# A nanobody against a bacterial YciI family protein

The starting design was a 117-residue nanobody (VHH) that sat against a largely helical surface of its target, a bacterial YciI family protein.

Target sequence: MKYVCLGYIEEKKWETMSASGRNDFIDTCFAYDDVLRKEGRFIGGEALQSSRNAVTLQWKNGKVSITEGPYAETKEQLGGILILEARDLNHAIQLMSKHPGVKAGPFEIRPAEDLTGMILDSERRRSERGNEPERSGT

Starting nanobody: QVQLQESGGGLVQPGGSLRLSCAASGSIDSDDVVGWYRQAPGKQREPVAISWDEDFTPYAEPVKGRFTISRDNAQNKVYLQMNSLKPEDTAVYYCWLFSFAPFLGSWGQGTQVTVSS

The two are predicted to dock like this:
């Protein structure tokens, strides 16, 4: 089963870290990611740029409103995601607990929703509307 | 910065054993990442064994079942027990430590292991 792990970081703290400290930390995280890959536990991951580069879209007053910056202005901002293959939540917690990234900021772990049934049902409904028989004599 | 010094390398016959030791100049916390890497002549440095915590210590495939990493935090030491040594284990072995307070990695200077008849 897939588990989405949302990693948060205090960007000011990260930005004040020495270059060698950041590189050593990154190298240690990637070494752990390589262990996860070898064990078939690493589905994917992305690191995010600063929240200063975010754009927030909201439906307001009958239109899409666009603002610069993250949706929530908090001390810790989303810094990256990791998608794990695990047997259950306890296993995902065990894998993520050993990841060096947990020492840099909190991770929120949730099971991914299995959308297979919803997707197939939706495709059927949309296809059936498009496949309605033509009216006789038109 | 923690300084690391490896010892216990040397010349050994195939099938023999060696125990490498790594002495740290400072404290090793139980949540520090410790490990051993090796570099054979003309090759890149590669991981051998990394202890992410007491319960998770993945080994490189060629050394599984033959090598065992351990640590003695009270003495600030990390060990690599190497059994059933093969000529392909010939390399310089490096101790590695990553601390989280502060975030900082350290490498030892290496110890030579040579397996030949």
């Amino acid at each position: 089963m897939k588990y989405v792990c949302l990693g948060y970081i205090e960007e000011k703290k990260w930005e004040t870290m020495s270059a060698s400290g950041r590189n050593d930390f990154i190298d240690t995280c990637f070494a752990y990611d390589d262990v996860l890959r070898k064990e078939g536990r690493f589905i994917g991951g992305e690191a995010l740029q600063s929240s200063r580069n975010a754009v927030t879209l909201q439906w307001k007053n009958g239109k899409v409103s666009i603002t610069e910056g993250p949706y929530a202005e908090t001390k810790e901002q989303l810094g990256g995601i990791l998608i794990l293959e695990a047997r259950d939540l306890n296993h995902a917690i065990q894998l993520m607990s050993k990841h060096p990234g947990v020492k840099a900021g909190p991770f929120e772990i949730r099971p991914a929703e299995d959308l297979t049934g919803m997707i197939l049902d939706s495709e059927r409904r949309r296809s059936e509307r498009g496949n309605e028989p033509e009216r006789s004599g038109t | 910065q923690v300084q690391l010094q490896e010892s216990g390398g040397g010349l050994v016959q195939p099938g023999g054993s060696l125990r490498l030791s790594c002495a740290a100049s400072g404290s090793i916390d139980s949540d520090d990442v410790v490990g051993w890497y090796r570099q054979a002549p003309g090759k890149q440095r590669e991981p051998v064994a990394i202890s992410w915590d007491e319960d998770f210590t993945p080994y490189a495939e060629p050394v599984k079942g033959r090598f065992t990493i351990s640590r003695d935090n009270a003495q600030n030491k990390v060990y690599l027990q190497m059994n059933s040594l093969k000529p392909e284990d010939t390399a310089v072995y490096y101790c590695w430590l990553f601390s989280f307070a502060p975030f900082l990695g350290s490498w030892g200077q290496g110890t030579q292991v040579t397996v030949s008849s």

All structures and binding outcomes here were computed, and none was measured. Numbering runs sequentially along each chain and follows no antibody scheme.

In the nanobody's CDR2, Trp52, Phe56 and Pro58 gathered around target Val35, while Asp53 formed a salt bridge with target Lys98. CDR3 laid Trp96, Phe98, Phe100 and Phe103 across a neighbouring patch that included target Phe25, Thr28 and Lys103. From CDR1, Asp31 paired with that same Lys103.

## 1. F56V/Y59L

Both replacements fell in CDR2, where Phe56 lay against target Tyr32, Val35 and Lys98 and Tyr59 made no lasting contact. Computed binding dropped sharply, and the starting design remained the incumbent. The variant could not be placed reliably on the target. Valine was probably too short to stand in for the ring, although Y59L may have contributed.

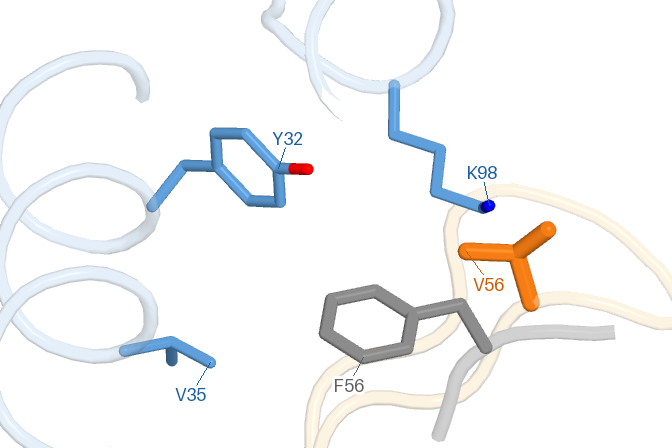
F56V beside target Tyr32, Val35 and Lys98, with the old side chain in gray, the new one in orange and target residues in blue. The close-ups each come from a single predicted structure, whose polar contacts are dashed; the discussion ignores those that don't recur across predictions.

## 2. Y59V/L104D

Binder Tyr59 had no steady partner on the target, and Leu104 in CDR3 only grazed target Asp24. The modelled interface improved, making this variant the incumbent. Val59 likewise found no partner, while Asp104 put a negative charge near target Asp24, which would ordinarily be unfavourable. The contacts did not explain the gain.

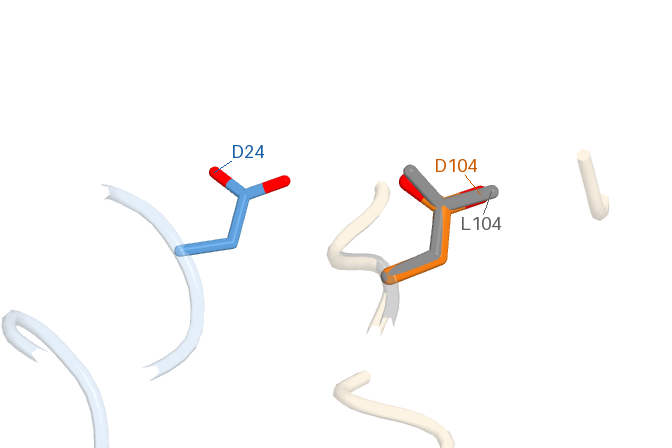
L104D next to target Asp24.

## 3. W52F/P58F

In CDR2, Trp52 covered target Ala31, Tyr32, Val35 and Pro100, and Pro58 rested on the same Val35. The predicted effect of making both phenylalanine was strongly negative, so the incumbent stayed. No dependable bound arrangement emerged. Either the smaller ring at 52 or the added bulk at 58 could have spoiled the fit.

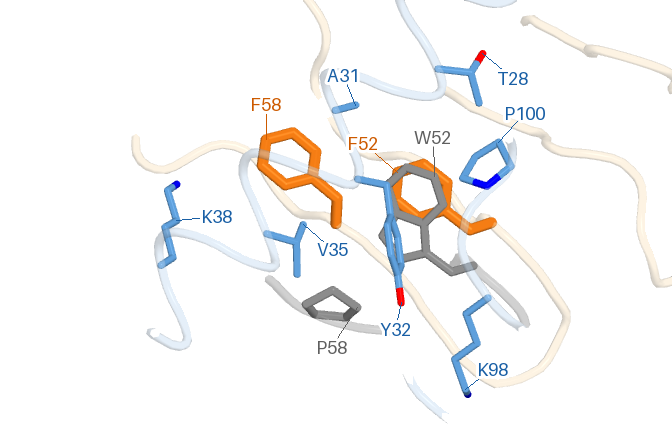
W52F/P58F with target residues including Ala31, Tyr32, Val35 and Pro100.

## 4. P58S/F98L

This variant altered Pro58, which touched target Val35, and CDR3's Phe98, which lay across target Asp24, Phe25 and Thr28. The pair was predicted to be very harmful and was discarded. With no credible complex to inspect, the cause was uncertain, but losing a rigid proline and a flat aromatic face may have loosened two loops at once.

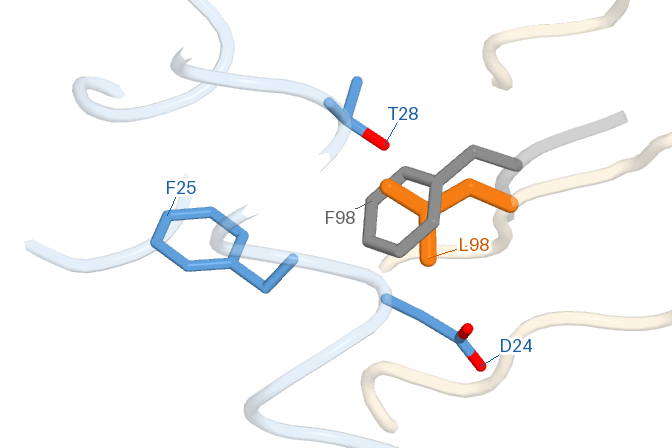
F98L against target Asp24, Phe25 and Thr28.

## 5. W52F

Here binder Trp52, over target Ala31, Tyr32, Val35 and Pro100, was replaced on its own. Computed binding went up, and W52F was carried forward. Phe52 kept all four contacts, and binder Phe100 now also reached target Phe25. The smaller ring apparently covered this nonpolar patch well enough and may have let CDR3 settle closer. In hindsight, variant 3 probably suffered from P58F, alone or in combination.

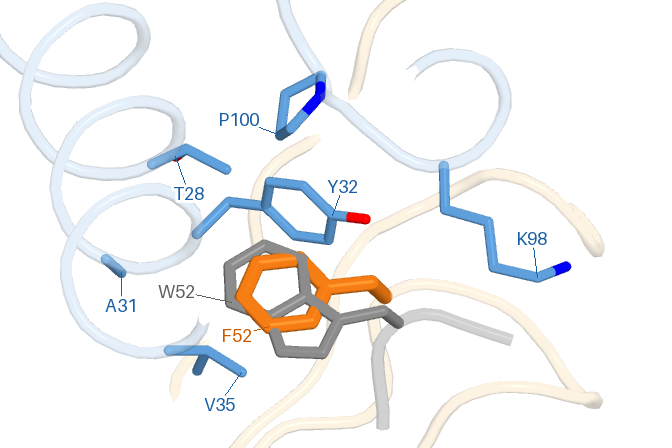
W52F among target Thr28, Ala31, Tyr32, Val35, Lys98 and Pro100.

## 6. F100N

Phe100 in CDR3 touched target Phe25, Pro100 and Lys103. With asparagine there, predicted binding was reduced, and the incumbent was retained. Asn100 held on to the lysine alone, presumably because a short polar amide could not match the ring's packing against phenylalanine and proline.

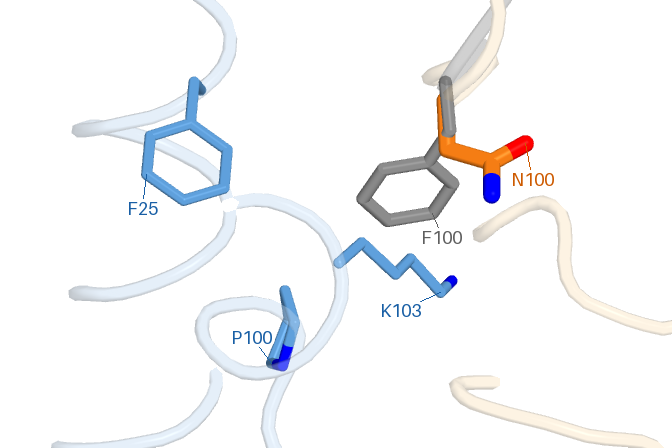
F100N near target Phe25, Pro100 and Lys103.

## 7. F56L/G105V

Binder Phe56 leaned on target Tyr32, Val35 and Lys98, while Gly105 in CDR3 made a backbone hydrogen bond to target Asp24. The modelled interface deteriorated badly, and neither replacement was kept. The nanobody no longer had a well-defined position. Leucine may have been a poor substitute for the ring, or valine may have crowded a backbone that needed glycine.

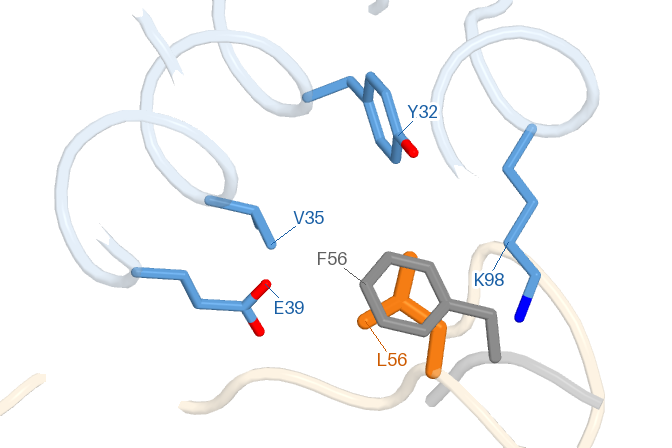
F56L with target Tyr32, Val35, Glu39 and Lys98.

## 8. P58A

Alanine alone replaced binder Pro58, whose one partner was target Val35. Computed binding fell steeply, leaving the incumbent in place. Ala58 scarcely reached the valine, binder Phe56 lost it too, and the salt bridge from binder Asp53 to target Lys98 disappeared. These spreading losses suggested that proline had been bracing CDR2 in this design.

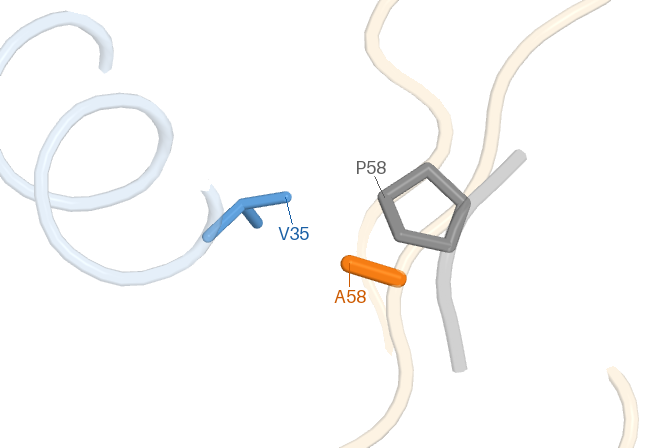
P58A beside target Val35.

## 9. P58Y/D104E

Tyrosine took the place of binder Pro58 on target Val35, and glutamate lengthened binder Asp104 near target Asp24. Predicted binding was greatly reduced, so the pair was dropped. No trustworthy placement was found. As in variant 3, a large ring at 58 may not have fitted, though the longer acid could also have increased repulsion.

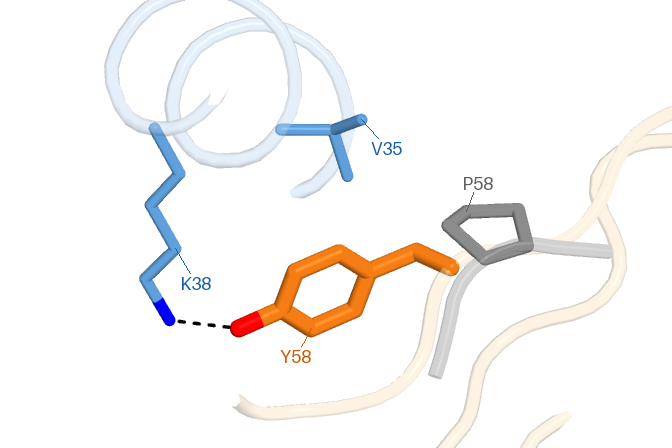
P58Y near target Val35 and Lys38.

## 10. F52I

Binder Phe52 spanned target Ala31, Tyr32, Val35 and Pro100. Isoleucine there was predicted to be severely harmful and was not adopted. The variant had no convincing binding mode. Hydrophobicity alone seemed insufficient, since a β-branched side chain lacks the broad, flat face shared by tryptophan and phenylalanine.

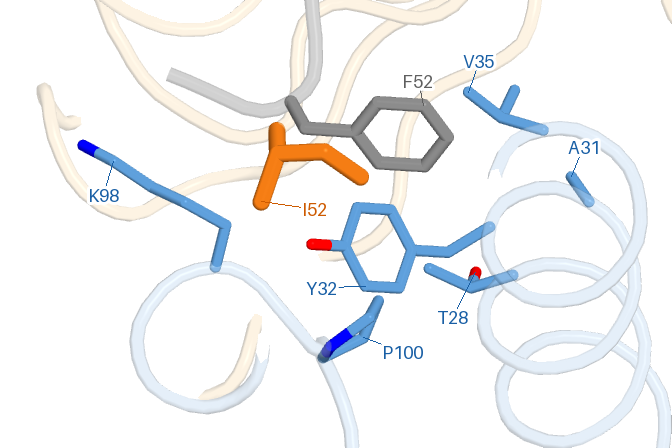
F52I facing target residues including Ala31, Tyr32, Val35 and Pro100.

## 11. F56Y/P102L

This variant added a hydroxyl to binder Phe56, against target Tyr32, Val35 and Lys98, and replaced CDR3's Pro102, which had no persistent contact. The predicted effect was positive, and both replacements entered the incumbent.

Tyr56 kept target Tyr32 and Lys98, gave up Val35 and formed a hydrogen bond to Glu39. Leu102 made no steady contact, but its neighbour Phe103 gained target Trp14 and Gly21 while leaving Ala104. Binder Phe52 also acquired a backbone hydrogen bond to target Lys103. The benefit could have come from the hydroxyl, from a CDR3 freed of its proline, or from both.

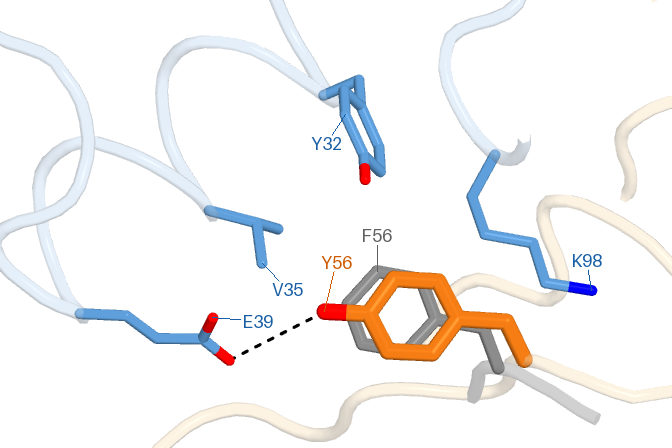
F56Y among target Tyr32, Val35, Glu39 and Lys98.

## 12. Y56E/F100Y

Binder Tyr56 engaged target Tyr32, Glu39 and Lys98, and binder Phe100 met target Phe25, Pro100 and Lys103. Computed binding went down, and the incumbent stood.

Tyr100 preserved its three contacts, whereas Glu56 held none. Binder Asp31 and Phe52 lost their backbone hydrogen bonds to target Lys103, though Asp31 gained a salt bridge to it, and binder Phe103 left target Trp14. Trading a ring for an acid near target Glu39 looked the likelier cause, but that replacement was not tested alone.

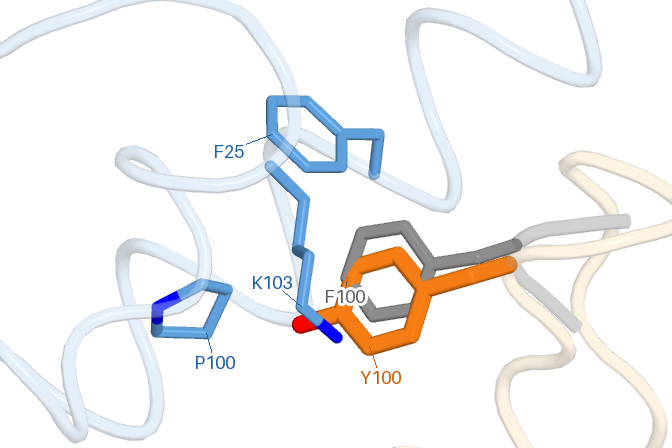
F100Y against target Phe25, Pro100 and Lys103.

## 13. F52E/D53E

Two CDR2 neighbours became glutamate: Phe52, on target Ala31, Tyr32, Val35 and Pro100, and Asp53, paired with target Lys98. The modelled interface deteriorated drastically, and the variant was set aside. It yielded no reliable complex. Burying a carboxylate against a nonpolar patch was probably costlier than lengthening an existing acid.

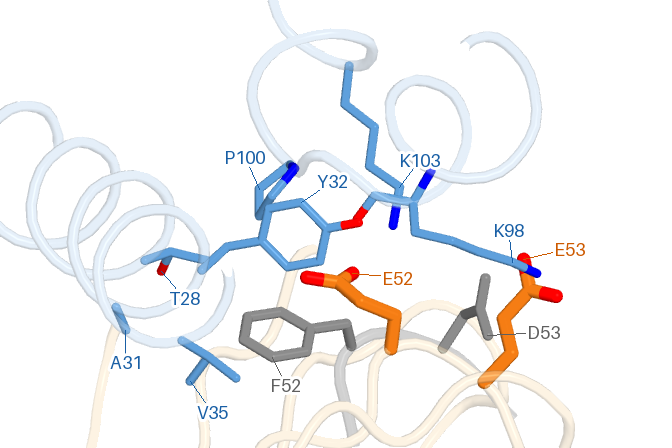
F52E/D53E with target residues including Tyr32, Val35, Lys98 and Pro100.

## 14. D31E

Asp31 in CDR1 rested against target Lys103 and shared a backbone hydrogen bond with it. Predicted binding was essentially unchanged with glutamate, and the incumbent kept aspartate. Glu31 made the same contacts, which plausibly depended little on side-chain length.

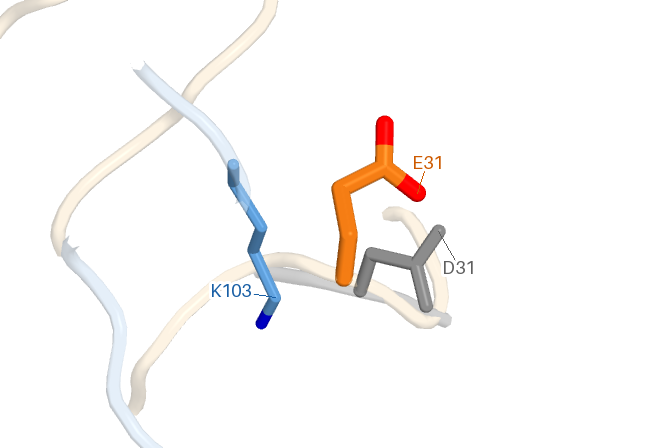
D31E beside target Lys103.

## 15. T57S/P58A

In CDR2, Thr57 had no regular target contact, while Pro58 still sat on target Val35. Predicted binding was improved, and this variant became the incumbent. Ser57 remained unengaged, Ala58 packed against the valine, and binder Trp96 gained target Asp27. Two polar links were lost, from binder Asp53 to target Lys98 and from binder Tyr56 to target Glu39.

P58A alone had been strongly unfavourable in variant 8, so context mattered. Ser57, or the F56Y/P102L pair acquired since, may have let the loop seat differently, but the contacts did not clearly account for the gain.

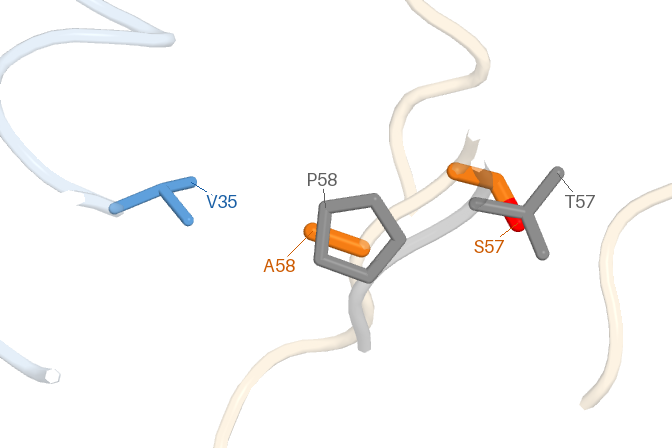
T57S/P58A near target Val35.

## The resulting design

Variant 15 was the best overall, with computed binding far above that of the start. It carried W52F/F56Y/T57S/P58A/Y59V/P102L/L104D, and its interface was predicted with confidence.

Final nanobody: QVQLQESGGGLVQPGGSLRLSCAASGSIDSDDVVGWYRQAPGKQREPVAISFDEDYSAVAEPVKGRFTISRDNAQNKVYLQMNSLKPEDTAVYYCWLFSFALFDGSWGQGTQVTVSS

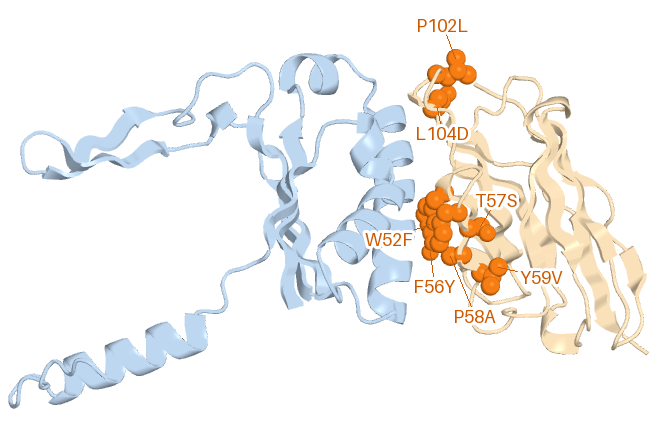
The whole final complex, with the target in pale blue, the binder in pale orange and side chains that differ from the start as orange spheres.

## What this target wants from a binder

The predictions favoured aromatic side chains spread over the target's helical surface. At binder position 52, phenylalanine did best on target Ala31, Tyr32, Val35 and Pro100, ahead of tryptophan and far ahead of isoleucine. At 56, the favoured designs had phenylalanine or tyrosine against target Tyr32 and Lys98. Position 58 suited a compact residue on target Val35, either proline or, in a suitable background, alanine.

In CDR3, the preferred designs kept Trp96, Phe98, Phe100 and Phe103 around target Phe25 and Thr28, although only position 100 was probed alone. Backbone hydrogen bonds tied binder Asp31 and Phe52 to target Lys103, and binder Gly105 to target Asp24. The salt bridge to target Lys98 and the hydrogen bond to target Glu39 appeared dispensable, and either acid served at binder position 31.

The predictions disfavoured every variant that exchanged a ring at binder position 52, 56, 98 or 100 for an aliphatic, small polar or acidic side chain, and both that put a bulky aromatic at 58. Most of those replacements came in pairs, so the firmest warnings were against isoleucine at 52 and asparagine at 100.